Mutations in an antibody Fv designed against methionine–tRNA ligase

The target is methionine–tRNA ligase: MITYDDFKKLELRVAVIKEASFHPDADKLYVLKIDSGGTEKQLVAGIRQHYLPEELIGKQIIIIDNLEPKAVRGIMSNGMLLAASDEDGLSLICPDKPRKPGSTVK

Starting Fv, numbered sequentially along each chain: VH: EVQLEESGPELVRPGTSVKISCKASGYTSIYSTIGWVKQRPGHGFEWIGDISARTGFTTNNEKFRGKAILTADTSSSTAYMQLSSLTSEDSAVYFCARDVTSEGPLAYWGQGTSVTVSS VL: DIVLTQAAFSNPVTLGASASISCRSSKSVVDYPGKTLLYWYLQKPGQSPQLLIYQASNRFSGAPDRFSGSGSGTDFTLRISRVEAEDVGVYYCAQDYDTPITFGGGTKLEIK

Folding the sequences together gives this model.
């Protein structure tokens, strides 16, 4: 069981996908450029089998903005998007209605 | 429960083509990825490639470039593999299999399609 | 391509005993954010393969609880407790870390 203080450690934010390109060395990965409130960040995400690039551009998503950066197959990922999956597919976690990029999640 | 039904056995001549189908039933989602695997005695399993029915994205084993073409028809929940320029090396059992998202590839398998290339 | 190495035969086991099957990968199959992309399949005589273990240690739906997977990096083990007659077949490991997906050569489980 976690506390509210544990939850507060996560910096969850609304971001907008600005660009989606394919990872040069991994077939199932996108390299995403996102706007999280005036700051451009790069994410690497394994959602290529579930989303076309044109479905991603302009889409608002929820990210963990303070996750330790990691190289994913040689490309830096600065944060992590949230997704829900079941046995049949994957869906990105998004605000129900549009919000400003960088909006906090509580 | 998901079931994959492959088309029936094929006896074909060298130099021709064959198209194997893999129809999914028992589920309402077509967002799954369908993979194709070749099995020959003494050669184990060789993964040919996979296709996302939703996006049409394919991942292909370089060994089968020019040999196998993967397609899918979402309206019929059917994936296809076309093998071309058949030789005796193409005689095998070919399986289709679908993934389960977040758990893994090749989770549920069809019954296999035997292809025999006679000289 | 990643090469997965398995012995062709396990030591024959008596019904009810435990069996272990090994798989060695030529390269680490651990991916970001820490998933181990190694899988175990069983092909019973005359049947299609069935997935037993995903991501090294998780039982797939329908796999009996006497099957367990372990290991990390490059060395992996499938363990079968209380072996039953229906467990006869060939066990394959497979990886989905790199394209192409590759399989081990298979280990045949025999009951003495």
């Amino acid at each position: 069981m976690i506390t509210y203080d544990d939850f507060k450690k996560l910096e969850l934010r609304v971001a907008v996908i600005k660009e989606a390109s394919f990872h040069p060395d991994a077939d199932k990965l996108y390299v995403l450029k996102i706007d999280s409130g005036g700051t451009e960040k790069q994410l690497v995400a394994g959602i290529r089998q579930h989303y076309l690039p044109e479905e991603l551009i302009g889409k608002q998503i929820i990210i963990i903005d303070n996750l330790e950066p990691k190289a994913v197959r040689g490309i830096m990922s600065n944060g992590m998007l949230l997704a829900a999956s079941d046995e049949d597919g994957l869906s990105l976690i998004c605000p129900d209605k549009p919000r400003k990029p960088g909006s906090t999640v509580k | 429960e998901v079931q994959l039904e492959e088309s029936g056995p094929e006896l074909v001549r060298p130099g021709t083509s064959v198209k194997i189908s893999c129809k999914a039933s028992g589920y309402t989602s077509i967002y799954s990825t369908i993979g194709w695997v070749k099995q020959r005695p003494g050669h184990g399993f060789e993964w040919i490639g996979d296709i996302s029915a939703r996006t049409g994205f394919t991942t292909n084993n370089e060994k089968f470039r020019g040999k196998a073409i993967l397609t899918a028809d979402t309206s019929s929940s059917t994936a296809y593999m076309q093998l071309s320029s058949l030789t005796s090396e193409d005689s095998a059992v070919y399986f289709c299999a679908r993934d389960v998202t977040s758990e893994g590839p090749l989770a549920y398998w069809g019954q296999g399609t035997s292809v025999t290339v006679s000289s | 391509d990643i090469v997965l190495t398995q012995a062709a035969f396990s030591n024959p086991v008596t019904l009810g005993a435990s069996a272990s099957i090994s798989c060695r990968s030529s390269k680490s199959v651990v991916d970001y954010p820490g998933k181990t992309l190694l899988y175990w399949y069983l092909q019973k005589p005359g049947q299609s393969p069935q997935l037993l273990i995903y991501q090294a240690s998780n039982r797939f739906s329908g796999a009996p609880d006497r099957f367990s997977g372990s290991g990390s990096g490059t060395d992996f083990t499938l363990r079968i407790s209380r072996v039953e007659a229906e467990d006869v077949g060939v066990y394959y490991c497979a990886q989905d870390y790199d394209t192409p997906i590759t399989f081990g050569g298979g280990t045949k489980l025999e009951i003495k």

All structures and effects described here are predictions, and none rests on a binding measurement.

The first variant changes heavy tyrosine 31 to phenylalanine, heavy threonine 55 to glutamine and light tyrosine 97 to histidine. It is predicted to impair binding severely. In the parent, the best design so far, heavy Thr55 in CDR-H2 lies against target Tyr51 and Leu52, and light Tyr97 in CDR-L3 against target Arg73. The variant cannot be placed reliably, so the cause is unresolved.

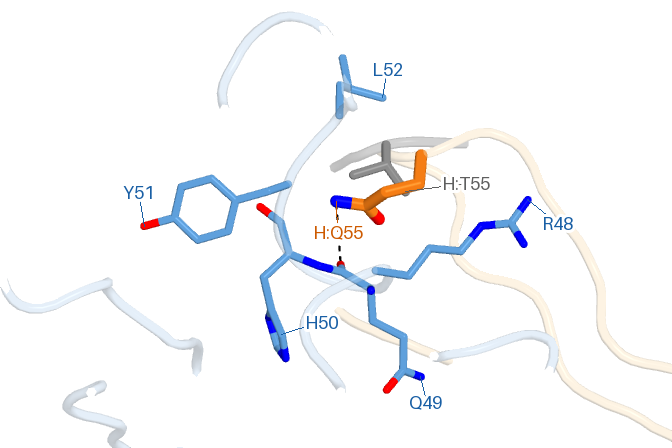
Heavy threonine 55 (gray) to glutamine (orange), with target Gln49, Tyr51 and Leu52 (blue). In every panel, a dashed line is a polar contact in that particular model; some don't hold up in repeat predictions, and the text doesn't count them.

Mutating heavy leucine 106 to glycine, light aspartate 31 to glycine and light isoleucine 101 to valine makes binding much less likely, by the model. Only light Asp31, in CDR-L1, has a steady contact to lose, a salt bridge to target Arg73. The glycines may also loosen their loops, but there is no dependable structure to check.

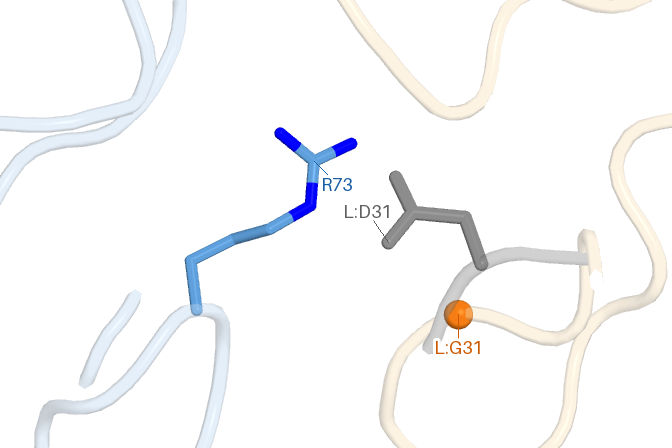
Light aspartate 31 to glycine, beside target Arg73.

Heavy tyrosine 27 to arginine, with heavy threonine 55 to histidine, is predicted to impair binding. Arg27 in CDR-H1 gains a salt bridge to target Asp88, but heavy His55 loses target Tyr51 while keeping Leu52. Nearby heavy Ser52 and Phe57 also lose packing, suggesting that the larger ring unsettles CDR-H2.

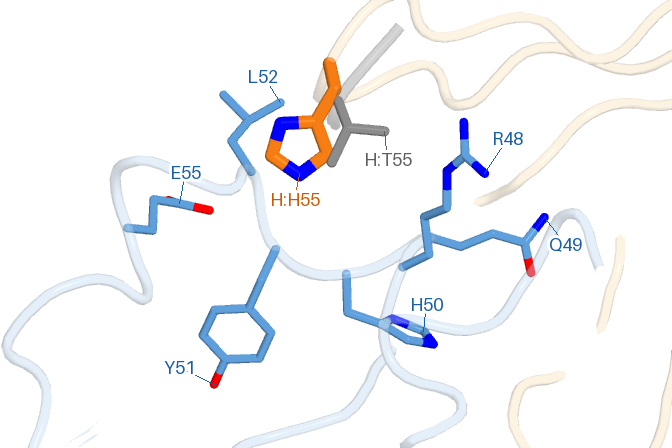
Heavy threonine 55 to histidine, near target Tyr51 and Leu52.

A variant with heavy threonine 33 to isoleucine and heavy valine 100 to histidine is more likely to bind, by the model, and becomes the parent. Ile33 in CDR-H1 replaces a hydrogen bond to target Gln49 with packing, while His100 in CDR-H3 rests on target Glu87 as valine did. Some neighbouring contacts disappear, but heavy Thr28 and Asp50 gain hydrogen bonds to target Asp88 and Gln49, respectively. Neither mutation can be credited alone.

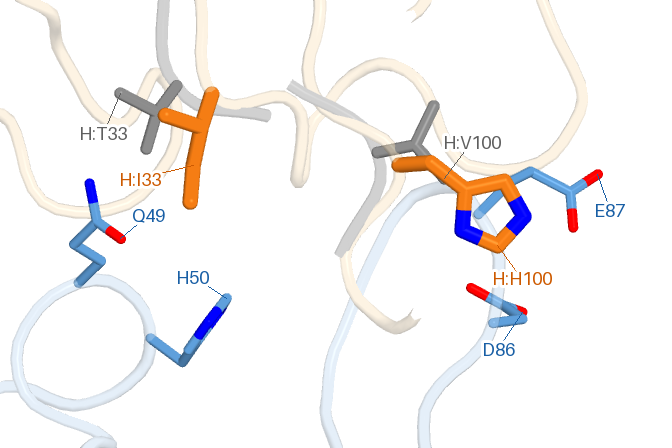
Heavy threonine 33 to isoleucine and valine 100 to histidine, with target Gln49 and Glu87.

Heavy threonine 28 to isoleucine, heavy serine 102 to tryptophan and light tyrosine 97 to phenylalanine are together predicted to impair binding greatly. No reliable complex emerges. Isoleucine lacks the hydroxyl that bonds to target Asp88, and tryptophan may be too large where the CDR-H3 serine grazes target Ser85 and Asp86.

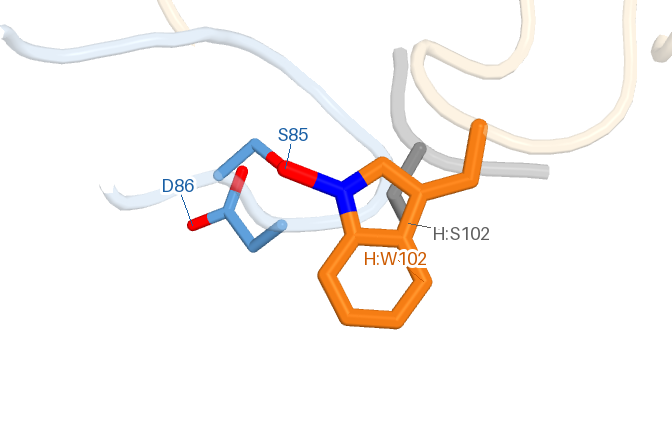
Heavy serine 102 to tryptophan, beside target Ser85 and Asp86.

Changing heavy tyrosine 31 to glycine, heavy aspartate 50 to leucine and light tyrosine 97 to phenylalanine leaves predicted binding about the same, and the parent stays. Leu50 in CDR-H2 gives up a salt bridge to target Lys28 and the hydrogen bond to Gln49, while heavy position 31 remains marginal. Light Phe97 keeps both packing and a backbone hydrogen bond with target Arg73, which suggests that the previous variant suffers from its heavy-chain mutations.

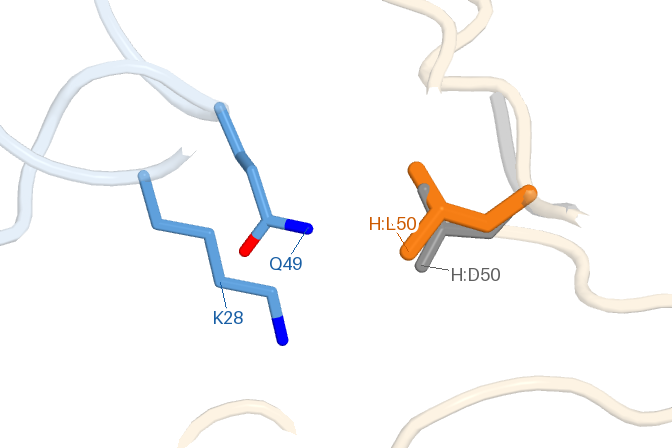
Heavy aspartate 50 to leucine, with target Lys28 and Gln49.

With heavy aspartate 50 to valine and heavy aspartate 99 to tyrosine, the Fv is far less likely to bind, by the model. Its placement is uncertain. Since leucine is tolerated at heavy position 50, losing that charge seems an insufficient explanation. Valine's branching may matter, as may a bulky ring in CDR-H3 where Asp99 only brushes target Glu87.

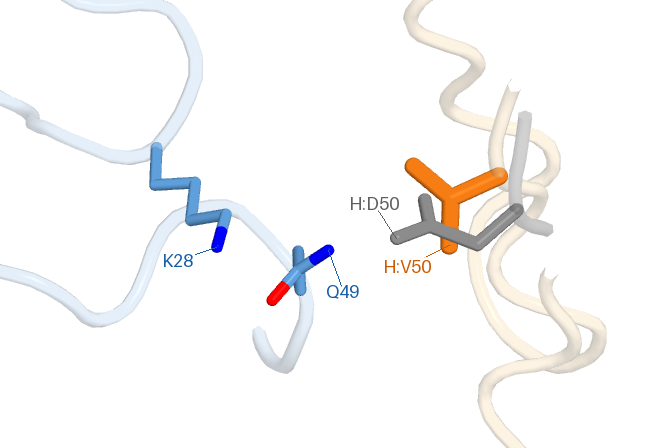
Heavy aspartate 50 to valine, with target Lys28 and Gln49.

Heavy serine 102 to glycine, paired with light aspartate 98 to glutamate, is predicted to impair binding. Glycine, like serine, makes little contact with target Ser85 and Asp86, but adjacent heavy Thr101 loses its backbone hydrogen bond to target Glu87. Light Glu98 in CDR-L3 keeps the charge yet loses the salt bridge to target Arg73, so side-chain length may matter there.

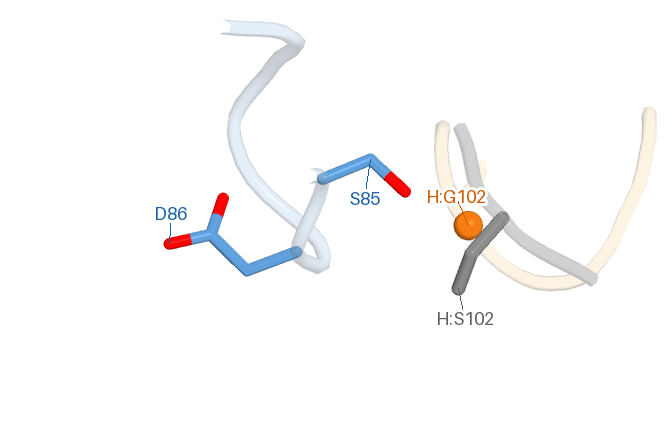
Heavy serine 102 to glycine, near target Ser85 and Asp86.

Heavy threonine 28 to arginine and heavy arginine 98 to asparagine have little net effect on predicted binding and are not kept. Asn98 forfeits the CDR-H3 salt bridge to target Asp88, while heavy Arg28 exchanges a hydrogen bond to that residue for a salt bridge to target Asp86. One positive charge may compensate for the other along this acidic loop.

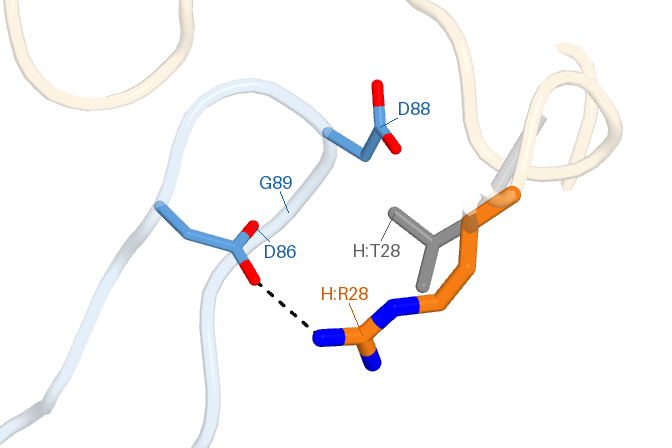
Heavy threonine 28 to arginine, with target Asp86 and Asp88.

Mutating heavy threonine 55 to valine and heavy threonine 101 to valine is predicted to improve binding, and both are carried forward. Each swaps a hydroxyl for a methyl with little change in shape. Heavy Val55 adds target Gln49 to its contacts with His50, Tyr51 and Leu52. Val101 in CDR-H3 loses the hydrogen bond to target Gly89 and contact with Ser85, but nestles against target His50 and Glu87 to Gly89, keeping its backbone bond to Glu87. One or both sites appear to prefer compact nonpolar packing.

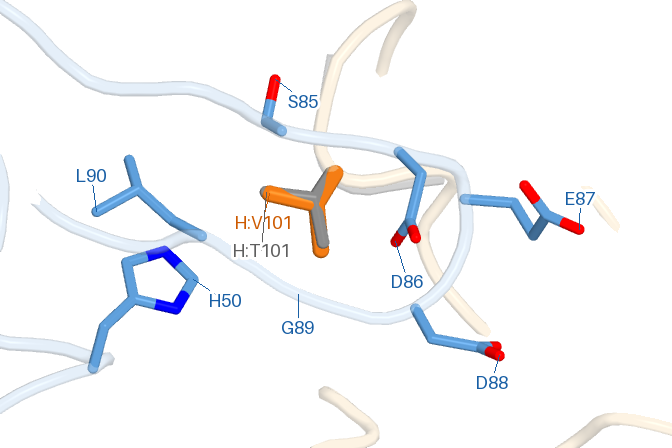
Heavy threonine 101 to valine, among target His50 and Ser85 to Leu90.

A variant combining heavy aspartate 50 to glycine, heavy tyrosine 108 to tryptophan and light aspartate 98 to asparagine is less likely to bind, by the model. The aspartates' salt bridges to target Lys28 and Arg73 vanish, and Trp108 in CDR-H3 makes no lasting contact. Light Asp96 picks up target Lys28, so the loss at Arg73 may be the more costly.

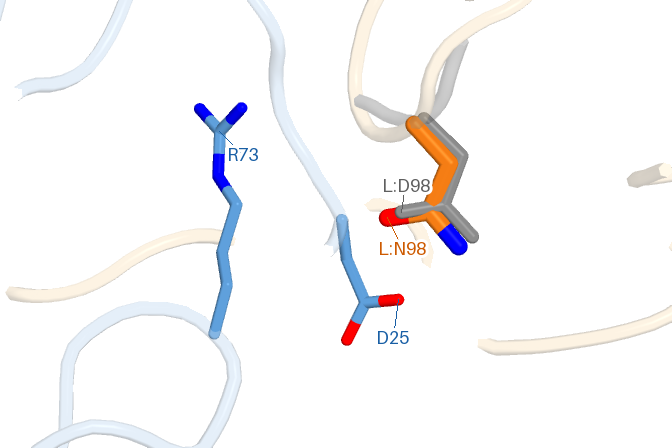
Light aspartate 98 to asparagine near target Asp25 and Arg73, with the parent overlaid on the variant's pose.

Heavy serine 52 to aspartate, heavy threonine 59 to isoleucine and light tyrosine 32 to phenylalanine are predicted to impair binding sharply. In the parent's CDR-H2, Ser52 hydrogen-bonds to the backbone of target Gln49 and Thr59 meets target Asp27 and Lys28, while Tyr32 in CDR-L1 lies along target Lys70. The variant has no trustworthy pose, but a charge pressed against target Gln49 could be unfavorable.

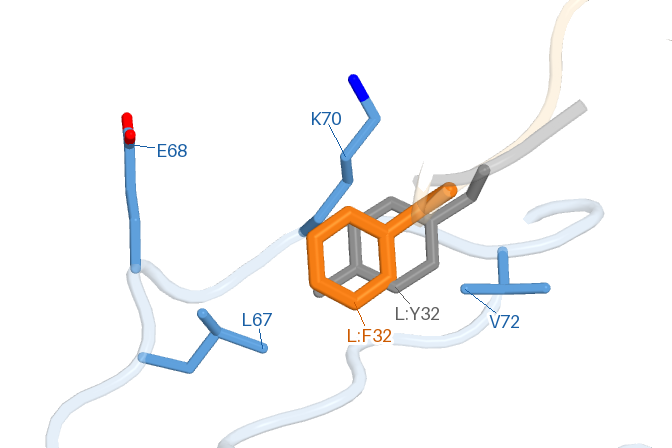
Light tyrosine 32 to phenylalanine, beside target Lys70 and Val72.

Changing heavy serine 52 to asparagine and heavy phenylalanine 57 to tyrosine makes binding far less likely, by the model. Both parent residues contact target Gln49 from CDR-H2, and the phenylalanine also reaches target Asp27 and Arg48. Larger polar groups may crowd this site, although the complex is too uncertain to show it.

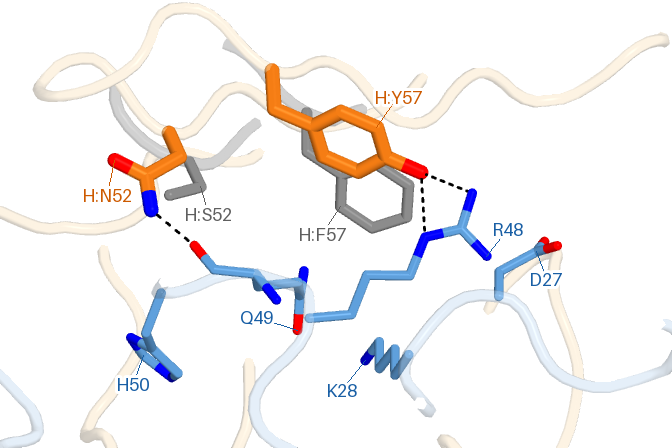
Heavy serine 52 to asparagine and phenylalanine 57 to tyrosine, with target Asp27, Arg48 and Gln49.

Heavy serine 52 to alanine, heavy phenylalanine 57 to leucine and light aspartate 31 to glutamate are predicted to improve binding, giving a new parent. Heavy Ala52 and Leu57 both pack against target Gln49, without the serine's hydrogen bond or the ring's wider reach. Light Glu31 trades the salt bridge to target Arg73 for a backbone hydrogen bond to it and packing against Leu29, Val72 and Arg73. Heavy Asp50 loses its salt bridge to target Lys28 but regains Gln49. A closer fit may outweigh the lost charge pairs, though no mutation is isolated.

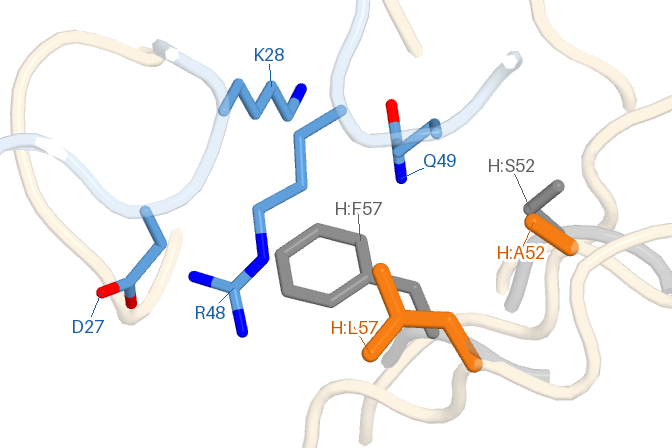
Heavy serine 52 to alanine and phenylalanine 57 to leucine, with target Asp27, Arg48 and Gln49.

With heavy glutamate 103 to valine, light tyrosine 32 to glutamate and light threonine 99 to valine, the Fv is more likely to bind, by the model, and all three are kept. Light Glu32 preserves packing against target Lys70 and Val72 and adds a salt bridge to the lysine, a plausible source of the gain. Val99 in CDR-L3 touches target Asp27 instead of hydrogen-bonding to it. Heavy position 103 in CDR-H3 has no steady contact before or after, so any contribution is unexplained.

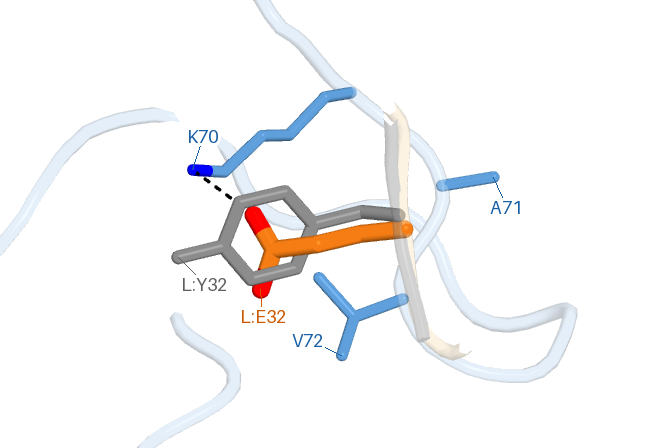
Light tyrosine 32 to glutamate, along target Lys70, Ala71 and Val72.

Heavy valine 55 to threonine, light glutamate 31 to aspartate and light glutamate 32 to phenylalanine are predicted to impair binding greatly. Heavy Thr55 keeps most of the packing and hydrogen-bonds to the backbone of target Gln49. The shorter light Asp31, however, loses target Leu29 and Arg73, and light Phe32 touches target Lys70 without pairing its charge. The contacts thus point mainly to CDR-L1.

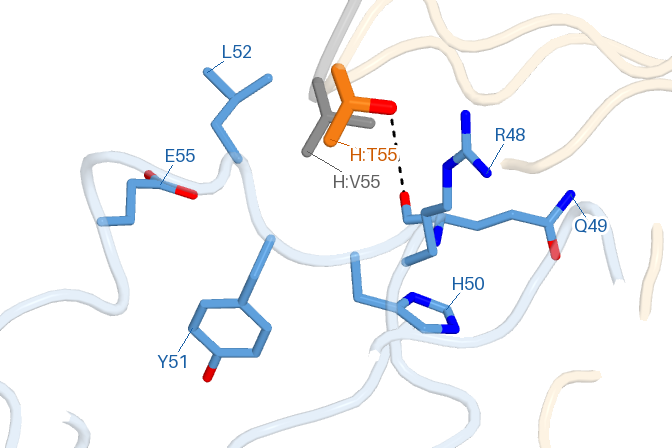
Heavy valine 55 to threonine, beside target Gln49 to Leu52.

The best design carries heavy Ile33, Ala52, Val55, Leu57, His100, Val101 and Val103 with light Glu31, Glu32 and Val99. It has a confidently modelled interface and is far more likely to bind than the start, by the model.

Its sequence is: VH: EVQLEESGPELVRPGTSVKISCKASGYTSIYSIIGWVKQRPGHGFEWIGDIAARVGLTTNNEKFRGKAILTADTSSSTAYMQLSSLTSEDSAVYFCARDHVSVGPLAYWGQGTSVTVSS VL: DIVLTQAAFSNPVTLGASASISCRSSKSVVEEPGKTLLYWYLQKPGQSPQLLIYQASNRFSGAPDRFSGSGSGTDFTLRISRVEAEDVGVYYCAQDYDVPITFGGGTKLEIK

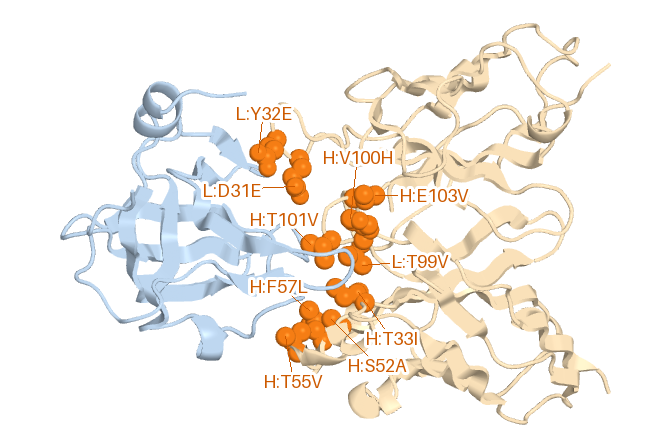
The final complex, with the target pale blue, the binder pale orange and side chains that differ from the start as orange spheres.

The predictions favor compact, nonpolar heavy-chain residues against target Gln49 to Leu52, namely Ile33, Ala52, Val55 and Leu57, with heavy Arg54 pairing with target Glu55 nearby. The acidic target segment from Ser85 to Leu90 is served by packing from heavy His100 and Val101, a hydrogen bond from heavy Thr28 and the positive charge of heavy Arg98. On the light chain, the predictions favor acids facing basic residues: Glu32 at target Lys70, Asp96 at target Lys28 and Asp98 at target Arg73, which also packs against light Glu31 and an aromatic ring at light position 97.

The predictions disfavor larger polar residues at heavy positions 52 and 55, bulky rings at heavy positions 99 and 102, and replacement of light Asp98. Aspartate and glutamate do not appear interchangeable, with the longer acid favored at light position 31 and the shorter at 98. Because every variant combines mutations, each of these preferences remains an inference.